Designing a minibinder for a Dysidea avara lipid transfer protein

A tyrosine on a short helix is the landmark of this site, offering an aromatic ring to lean on and a hydroxyl for hydrogen bonds. It belongs to our target, putative phosphatidylglycerol/phosphatidylinositol transfer protein 2 from Dysidea avara. All structures and binding effects here are computed, and none is measured.

Target sequence: MLIAVKYSNTVWLTVLFTVISANPLMKNPEIEAQCHHSSCGTSSDKIQNVTVSYAPDPPQANKNVTIHFMGTLTEPIDKGELNAQFFFATRLVKNETYDLCTLLPDVNHTCPVSPGPFGFTIVTHVPPSYKIPPGRYAGMVNATDANQNVLFCLTGYCIVYL

Starting binder, 86 residues: MLSDEEIEKFKKILKKLIKIAKKGKIDDKVKKELKSAFKNMNEEEIEELLFYAKEEVMKQVDDEEEAEKIAKYIYKSIGEVVEENQ

Here is the predicted structure of the unmutated complex.
């Protein structure tokens, strides 16, 4: 089910930036960028085989983007946190922590989440190009359970050109 | 790391740049002020100023189409000053 849910701009901008697929030429009439993302997790993560994709890919300034998250949950999720960090150049711009179980209902999951295939789809709005200054962007999204076990960890890096 | 004084000096220059961009003119005096402001800054510090440039445009300009034009002018002006200082 595609859910058009509008989360806080901070949360989904950080997720979007952190998990944008690497593309040598990000074709957008208003911006040009090169982006890369990767897992910062381990084989002990409770969500394995994590993939993230975008439609459109690459995302386009001042347009909606659909983000698909998929993976396999190996143990139940009863409680947890999602931490999102966002950097521009060397400045930490955002460092936010969210209650995971408060976020999950917006994507049709309810804690406790049962093991097995795990995925969700979100639709968010990419800011207009004047809100995306040229420069180096970095981000991290790290989800943990109540015992600080890692569910998944993603990092991202973008260079935005004039 | 940028000091509060450096940031405030840059914001004063930004307010001038936004005013000029609304009129569609280029002012060499403002470019000189940018060069002076960047004199002792490295690339990372100048990149941080682009974030403040974005923030200032968002504060000063309500119309999105106008804000986009002004921001592009400011980002380009900063890039030109950086290139000239090399």

That tyrosine, target Tyr130, meets the binder's fourth helix. The third helix runs past target Phe88, Pro133 and Pro134 and forms salt bridges with target Arg91 and Arg136. Each variant is built on, and compared with, the best design so far, called the baseline.

Suppose p.Leu50Asn is introduced into the binder. What happens to its binding?

Prediction: It likely improves greatly. In the third helix, leucine rests against target Phe88 and Pro134. Asparagine keeps both contacts and adds a hydrogen bond to the Pro134 backbone, which leucine's side chain cannot make and which plausibly explains the gain. Binder Glu64 and Lys72 also gain hydrogen bonds to target Tyr130 and Ser129, while binder Glu48 loses one to target Thr90. This becomes the baseline.

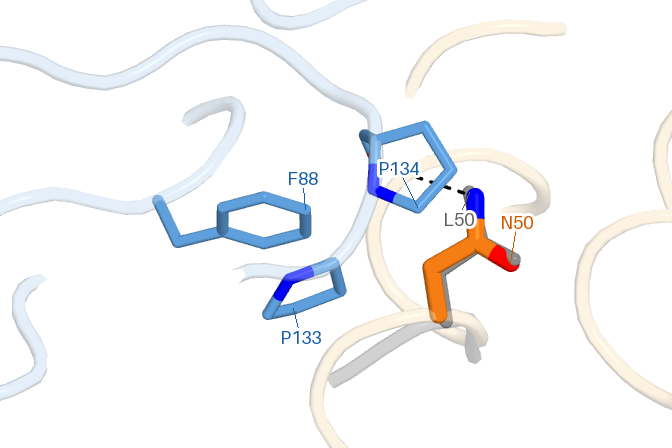
Binder p.Leu50Asn near Phe88, Pro133 and Pro134, with the old side chain gray, the new one orange and target residues blue. Throughout, dashed lines are the polar contacts of just the one model drawn; the text counts only contacts that most of the models share.

Does the p.Ala67Leu variant bind the target more tightly than the baseline?

Prediction: No; binding is weaker. Both side chains touch target Tyr130 from the fourth helix, but with leucine, binder Lys72 loses its bond to target Ser129 and the third helix's contacts shift. The extra bulk may nudge the binder out of position, so alanine stays.

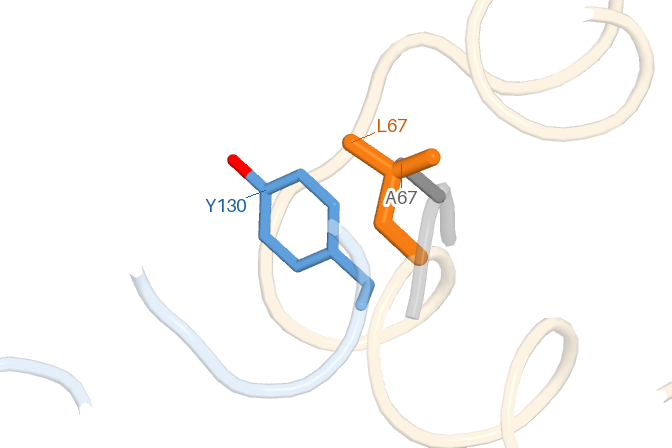
Binder p.Ala67Leu beside target Tyr130.

What happens to binding when the binder carries p.Glu47Trp/p.Glu68Phe?

Prediction: It probably deteriorates sharply. Binder Glu47 holds target Arg136 by a salt bridge and a backbone hydrogen bond; tryptophan makes neither and only grazes the surface. Binder Phe68 keeps contact with target Tyr130 and adds target Glu30. Losing the arginine is the likelier cause, though the mutations are not separated.

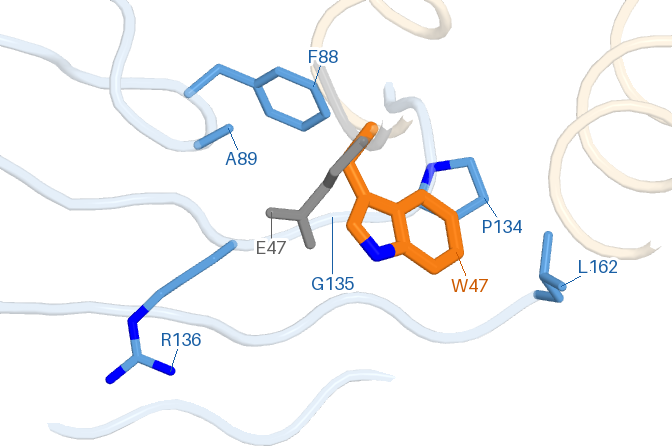
Binder p.Glu47Trp near target Phe88, Pro134 and Arg136.

What verdict would you give p.Glu48Gln?

Prediction: Unfavorable; binding goes down. Glutamine has nearly glutamate's shape but no charge, and the salt bridge to target Arg91 gives way to a faint touch. Binder Tyr52 also loses its hydrogen bond to that arginine. Negative charge seems useful here.

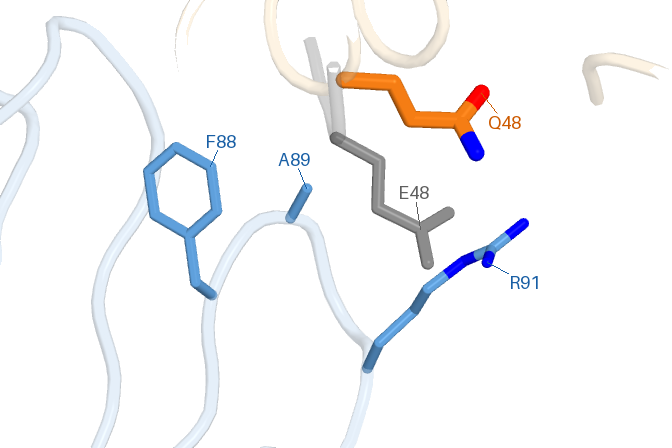
Binder p.Glu48Gln near target Phe88, Ala89 and Arg91.

Does the p.Phe51Trp/p.Glu68Asn/p.Tyr75Arg variant bind less well than the baseline?

Prediction: Yes, far less well. In the baseline, binder Phe51 lies against target Phe88 and Val93, while binder Glu68 and Tyr75 touch target Tyr130. The variant has no reliable modelled placement, so contacts cannot tell us which mutation is responsible.

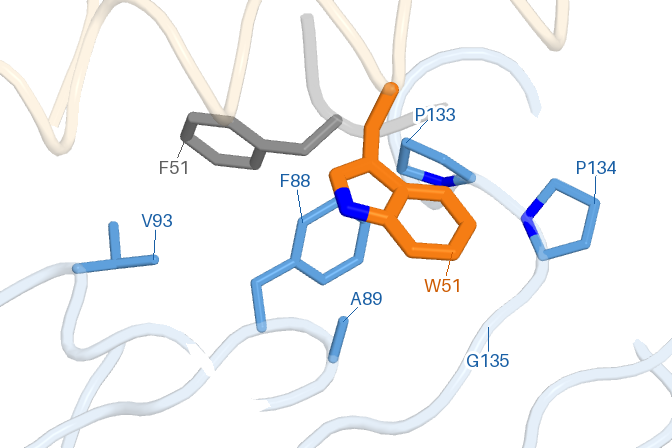
Binder p.Phe51Trp near target Phe88, Val93 and Pro133.

Suppose the binder receives p.Glu47Thr/p.Tyr52Trp/p.Ala71Arg. How does its binding respond?

Prediction: It probably weakens greatly, and the docking becomes uncertain. Threonine cannot form a salt bridge with target Arg136, tryptophan lacks tyrosine's hydroxyl for bonding to target Arg91, and arginine is much larger than the alanine beside target Tyr130. Any of these could contribute.

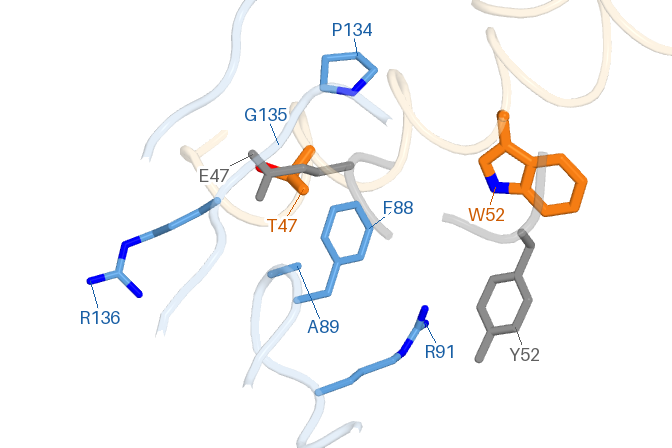
Binder p.Glu47Thr/p.Tyr52Trp near target Phe88, Arg91 and Arg136.

Does p.Ala67Trp/p.Ala71Leu tighten binding relative to the baseline?

Prediction: No; binding is weaker. Both larger residues still touch target Tyr130, and tryptophan also reaches target Lys131. On the neighboring helix, however, binder Glu47 loses its hydrogen bond to the backbone of target Arg136. Bulk around the tyrosine again appears to disturb the fit elsewhere.

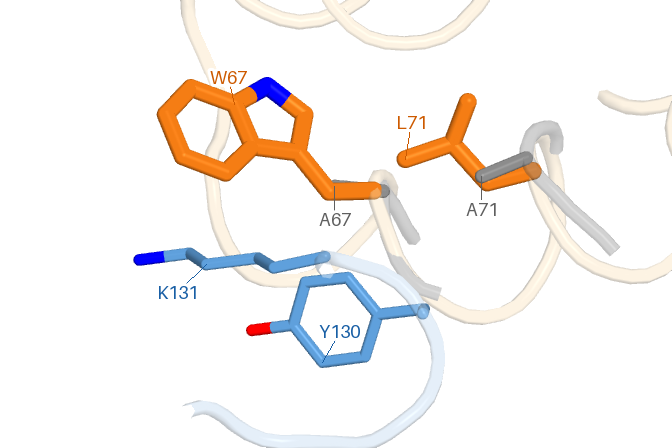
Binder p.Ala67Trp/p.Ala71Leu beside target Tyr130 and Lys131.

What becomes of binding with p.Ile7Leu/p.Tyr75Phe?

Prediction: It probably falls steeply. Binder position 7, in the first helix, goes from brushing target Arg91 to no stable contact. Binder Phe75 still lies against target Tyr130, Pro133 and Pro134, and adds Leu162, but lacks the hydroxyl that bonds to the Tyr130 backbone. Hydrogen bonds from binder Glu64 and Lys72 vanish too. The hydroxyl is the main suspect, although it is not removed alone.

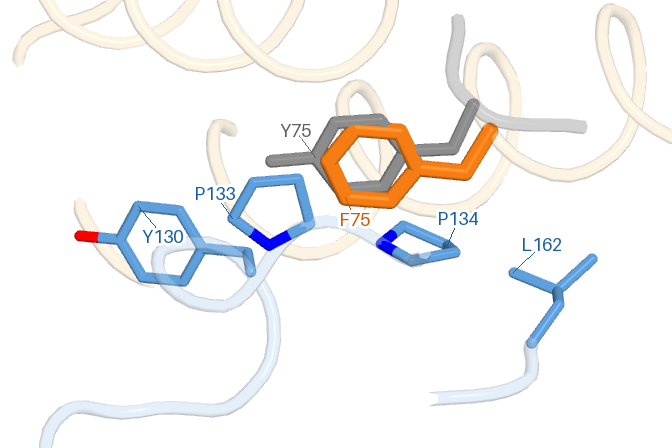
Binder p.Tyr75Phe near target Tyr130, Pro133, Pro134 and Leu162.

How would you judge p.Asn50Asp/p.Glu68Leu/p.Ala71Tyr?

Prediction: Strongly unfavorable; binding goes down, with no dependable bound arrangement. Unlike asparagine, charged aspartate cannot donate a hydrogen bond to the backbone carbonyl of target Pro134. The other two mutations put hydrophobic bulk beside target Tyr130, so the cause stays open.

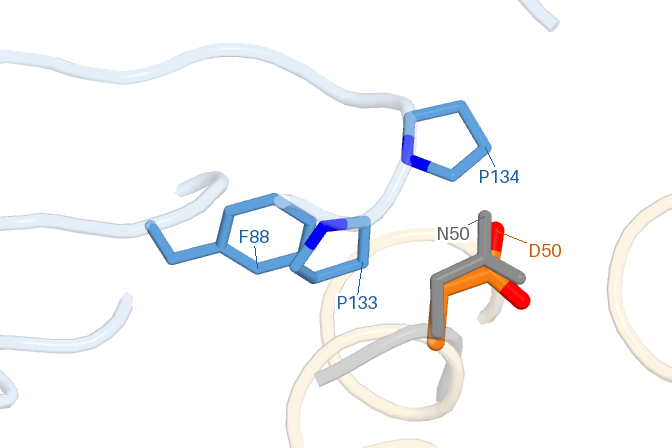
Binder p.Asn50Asp, laid onto the earlier design's pose, near target Phe88, Pro133 and Pro134.

Is p.Leu2Asp/p.Lys76Tyr a weaker binder than the baseline?

Prediction: Yes, much weaker, and its position on the target is unresolved. Binder Leu2, in a loop, only grazes target Arg91, as binder Lys76 does target Leu162. Such marginal contacts do not explain the loss.

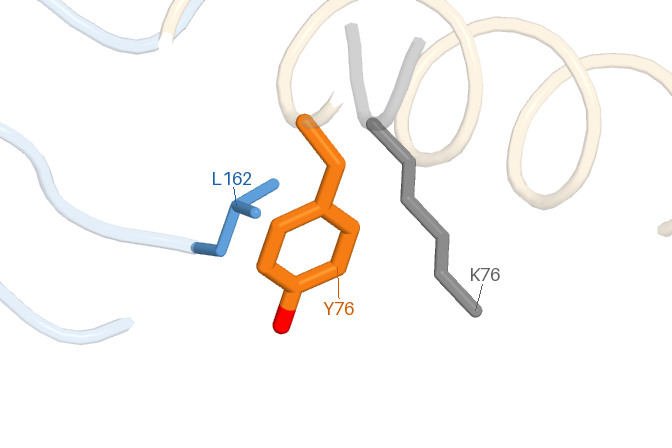
Binder p.Lys76Tyr near target Leu162.

Suppose we introduce p.Glu47Met/p.Lys54Asp. What would binding do?

Prediction: It would probably weaken severely. Methionine removes the charge that pairs with target Arg136, and short aspartate replaces a lysine that lies along target Lys131 and Pro133. Either could matter, but no trustworthy complex emerges to distinguish them.

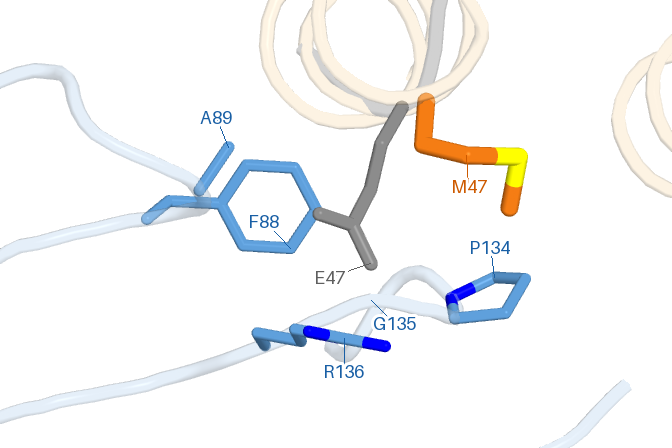
Binder p.Glu47Met, laid onto the earlier design's pose, near target Ala89, Gly135 and Arg136.

Does the p.Phe51Trp/p.Tyr52Leu/p.Tyr75Arg variant hold the target more tightly?

Prediction: No; binding is far weaker, again without a credible placement. The ring facing target Phe88 grows, and the binder gives up the tyrosines that hydrogen-bond to target Arg91 and Tyr130. Their separate effects are unknown.

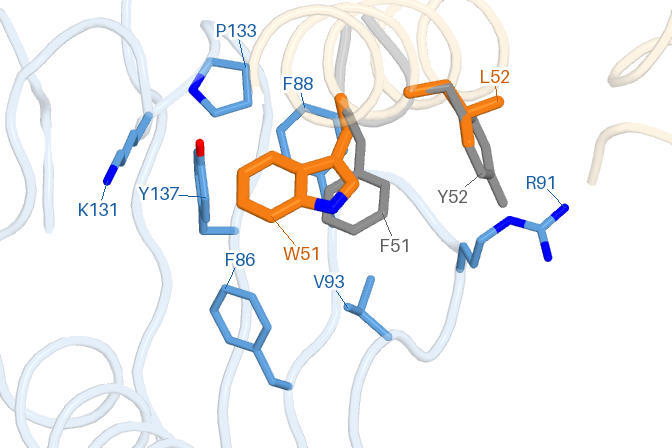
Binder p.Phe51Trp/p.Tyr52Leu, laid onto the earlier design's pose, near target Phe88, Arg91 and Val93.

What happens to binding with p.Met58Glu/p.Glu68Asp?

Prediction: It probably improves. Binder position 58 still touches target Lys131, and position 68 still touches target Tyr130, so the contacts offer little explanation. Glutamate may suit the positive lysine better than methionine does, though no salt bridge appears. Both mutations enter the baseline.

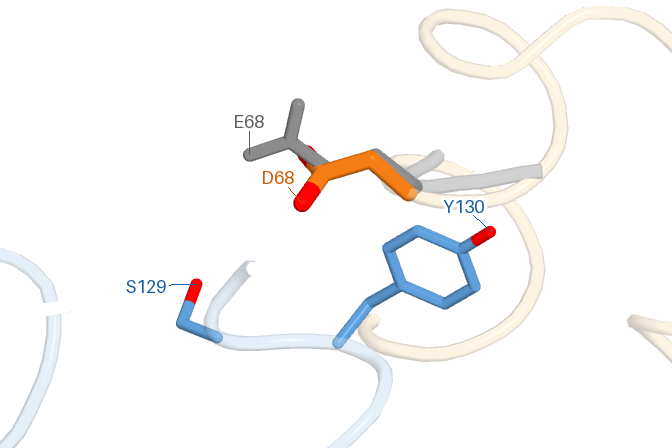
Binder p.Glu68Asp beside target Ser129 and Tyr130.

What is your verdict on p.Glu47Lys/p.Asp68Glu/p.Lys72Asn?

Prediction: Strongly unfavorable; binding drops. Binder Lys47 carries the same charge as target Arg136 and loses both bonds to it. Binder Glu68 sits near the similarly negative target Glu30, and Asn72 loses lysine's hydrogen bond to target Ser129. All three look costly, in unknown shares.

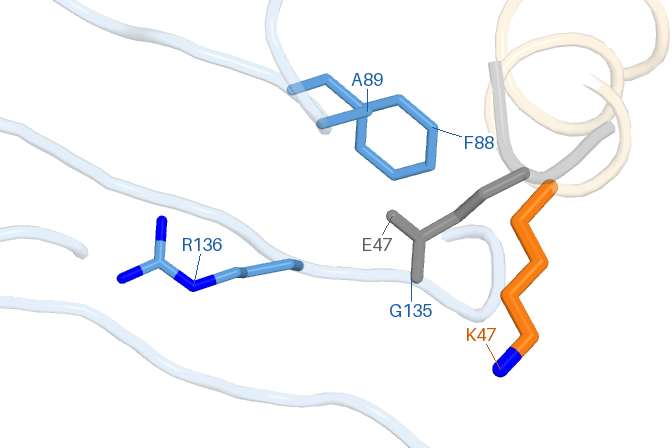
Binder p.Glu47Lys near target Phe88, Ala89 and Arg136.

Does the p.Glu44Leu/p.Glu48Asp/p.Phe51Trp variant bind less well than the baseline?

Prediction: No, it binds better. Binder Leu44 gives up a salt bridge to target Arg136 but nestles against it, Ala89 and Thr90. Binder Asp48 turns from target Arg91 to hydrogen-bond with Thr90, including its backbone. Binder Trp51 keeps target Phe88 and Val93 and extends to Arg91, Pro133 and Tyr137. Meanwhile, binder Glu43 and Glu55 form salt bridges with target Arg136 and Arg91, respectively.

The three mutations share the credit and join the baseline. Notice that both earlier Trp51 variants also carry p.Tyr75Arg, so their poor showing need not reflect the tryptophan.

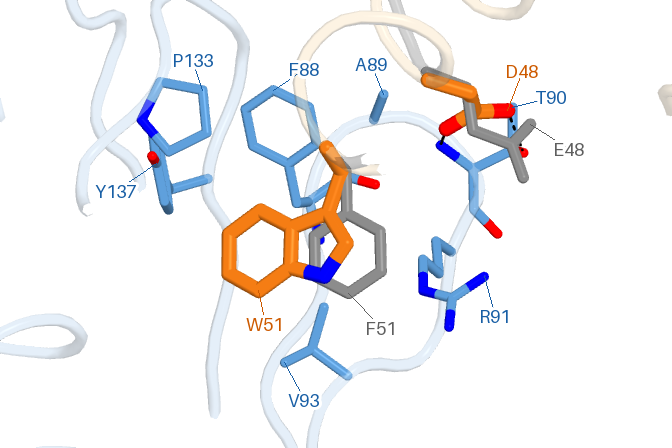
Binder p.Glu48Asp/p.Phe51Trp near target Phe88, Thr90, Arg91, Val93 and Tyr137.

Suppose p.Met1Ser/p.Glu64Val is added. What happens to binding?

Prediction: Probably little change at all. Binder position 1 makes no lasting contact either way. Valine trades glutamate's hydrogen bond to target Tyr130 for contact with target Pro128, while binder Asp68 gains a bond to the Tyr130 backbone. Gains and losses may cancel, and the baseline stays.

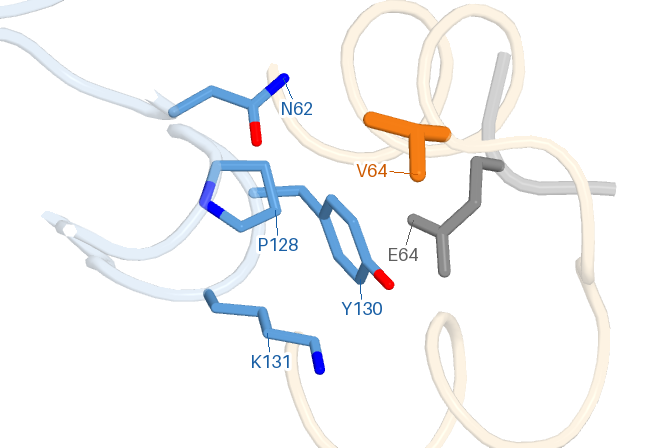
Binder p.Glu64Val near target Pro128, Tyr130 and Lys131.

Does the p.Asn85Leu variant bind more tightly?

Prediction: No, binding is essentially unchanged. Neither side chain engages the target from the far end of the fourth helix, and the mutation is not kept.

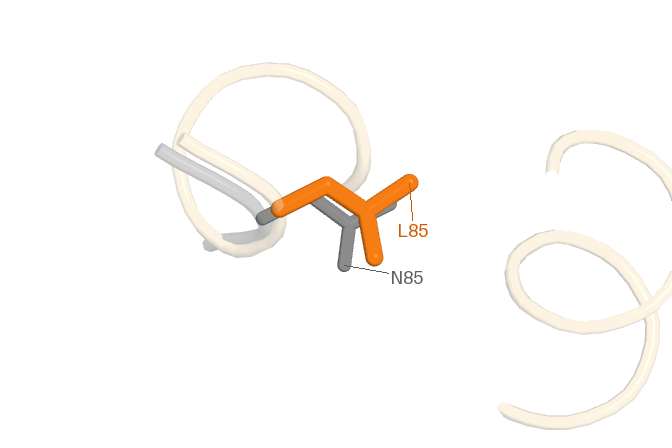
Binder p.Asn85Leu, with no target residue close enough to draw.

What happens when the binder carries p.Glu55Arg/p.Ala67Glu/p.Asp68Glu?

Prediction: Binding probably deteriorates. Binder Glu67 gains a salt bridge to target Lys131, and Glu68 still touches target Tyr130. But binder Arg55 loses the bridge to target Arg91, and binder Asn50 and Trp51 lose contact with target Phe88 and Tyr137, respectively. The charge reversal, added bulk or both may outweigh the new bridge.

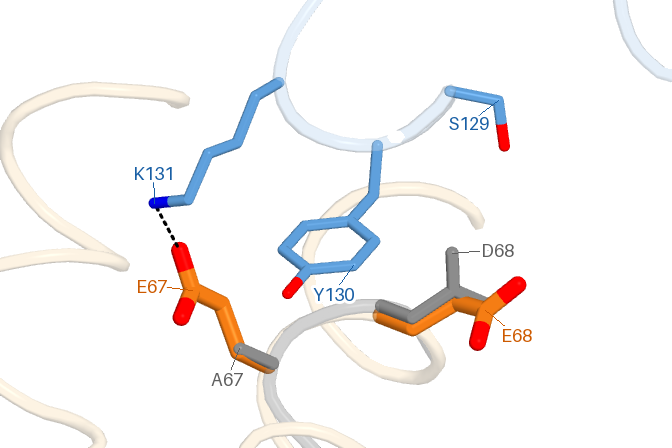
Binder p.Ala67Glu/p.Asp68Glu near target Ser129, Tyr130 and Lys131.

The best design is therefore p.Glu44Leu/p.Glu48Asp/p.Leu50Asn/p.Phe51Trp/p.Met58Glu/p.Glu68Asp. It is predicted to bind far better than the starting binder, with a confidently modelled interface.

Final binder: MLSDEEIEKFKKILKKLIKIAKKGKIDDKVKKELKSAFKNMNELEIEDLNWYAKEEVEKQVDDEEEADKIAKYIYKSIGEVVEENQ

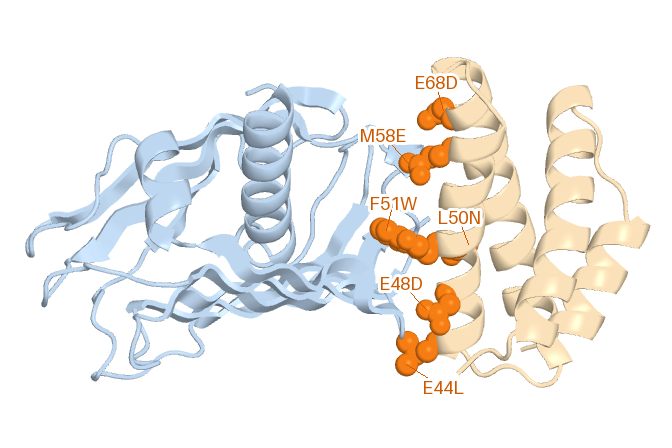
The final complex, with the target pale blue, the binder pale orange and side chains that differ from the start as orange spheres.

What does this target want? On the binder's third helix, the predictions favor Asn50, the clearest single gain, bonding to the backbone of target Pro134. They favor acids at binder positions 43 and 47 for target Arg136 and at 55 for target Arg91, which also bonds to binder Tyr52. Leu44, Asp48 and a broad aromatic Trp51 are favored as a set over the target's Phe88 to Val93 stretch, and Glu58 is favored together with Asp68.

Around target Tyr130, the predictions favor small alanines at binder positions 67 and 71, Tyr75 with its hydroxyl, and Lys72, which in the final model reaches target Ser129 and Glu30. Binder positions 1, 64 and 85 appear tolerant of the changes tried. The predictions discourage crowding Tyr130, neutralizing binder position 48, placing positive charges opposite the target's arginines, and replacing binder Glu47 or Tyr75, although those two are only ever changed alongside other residues.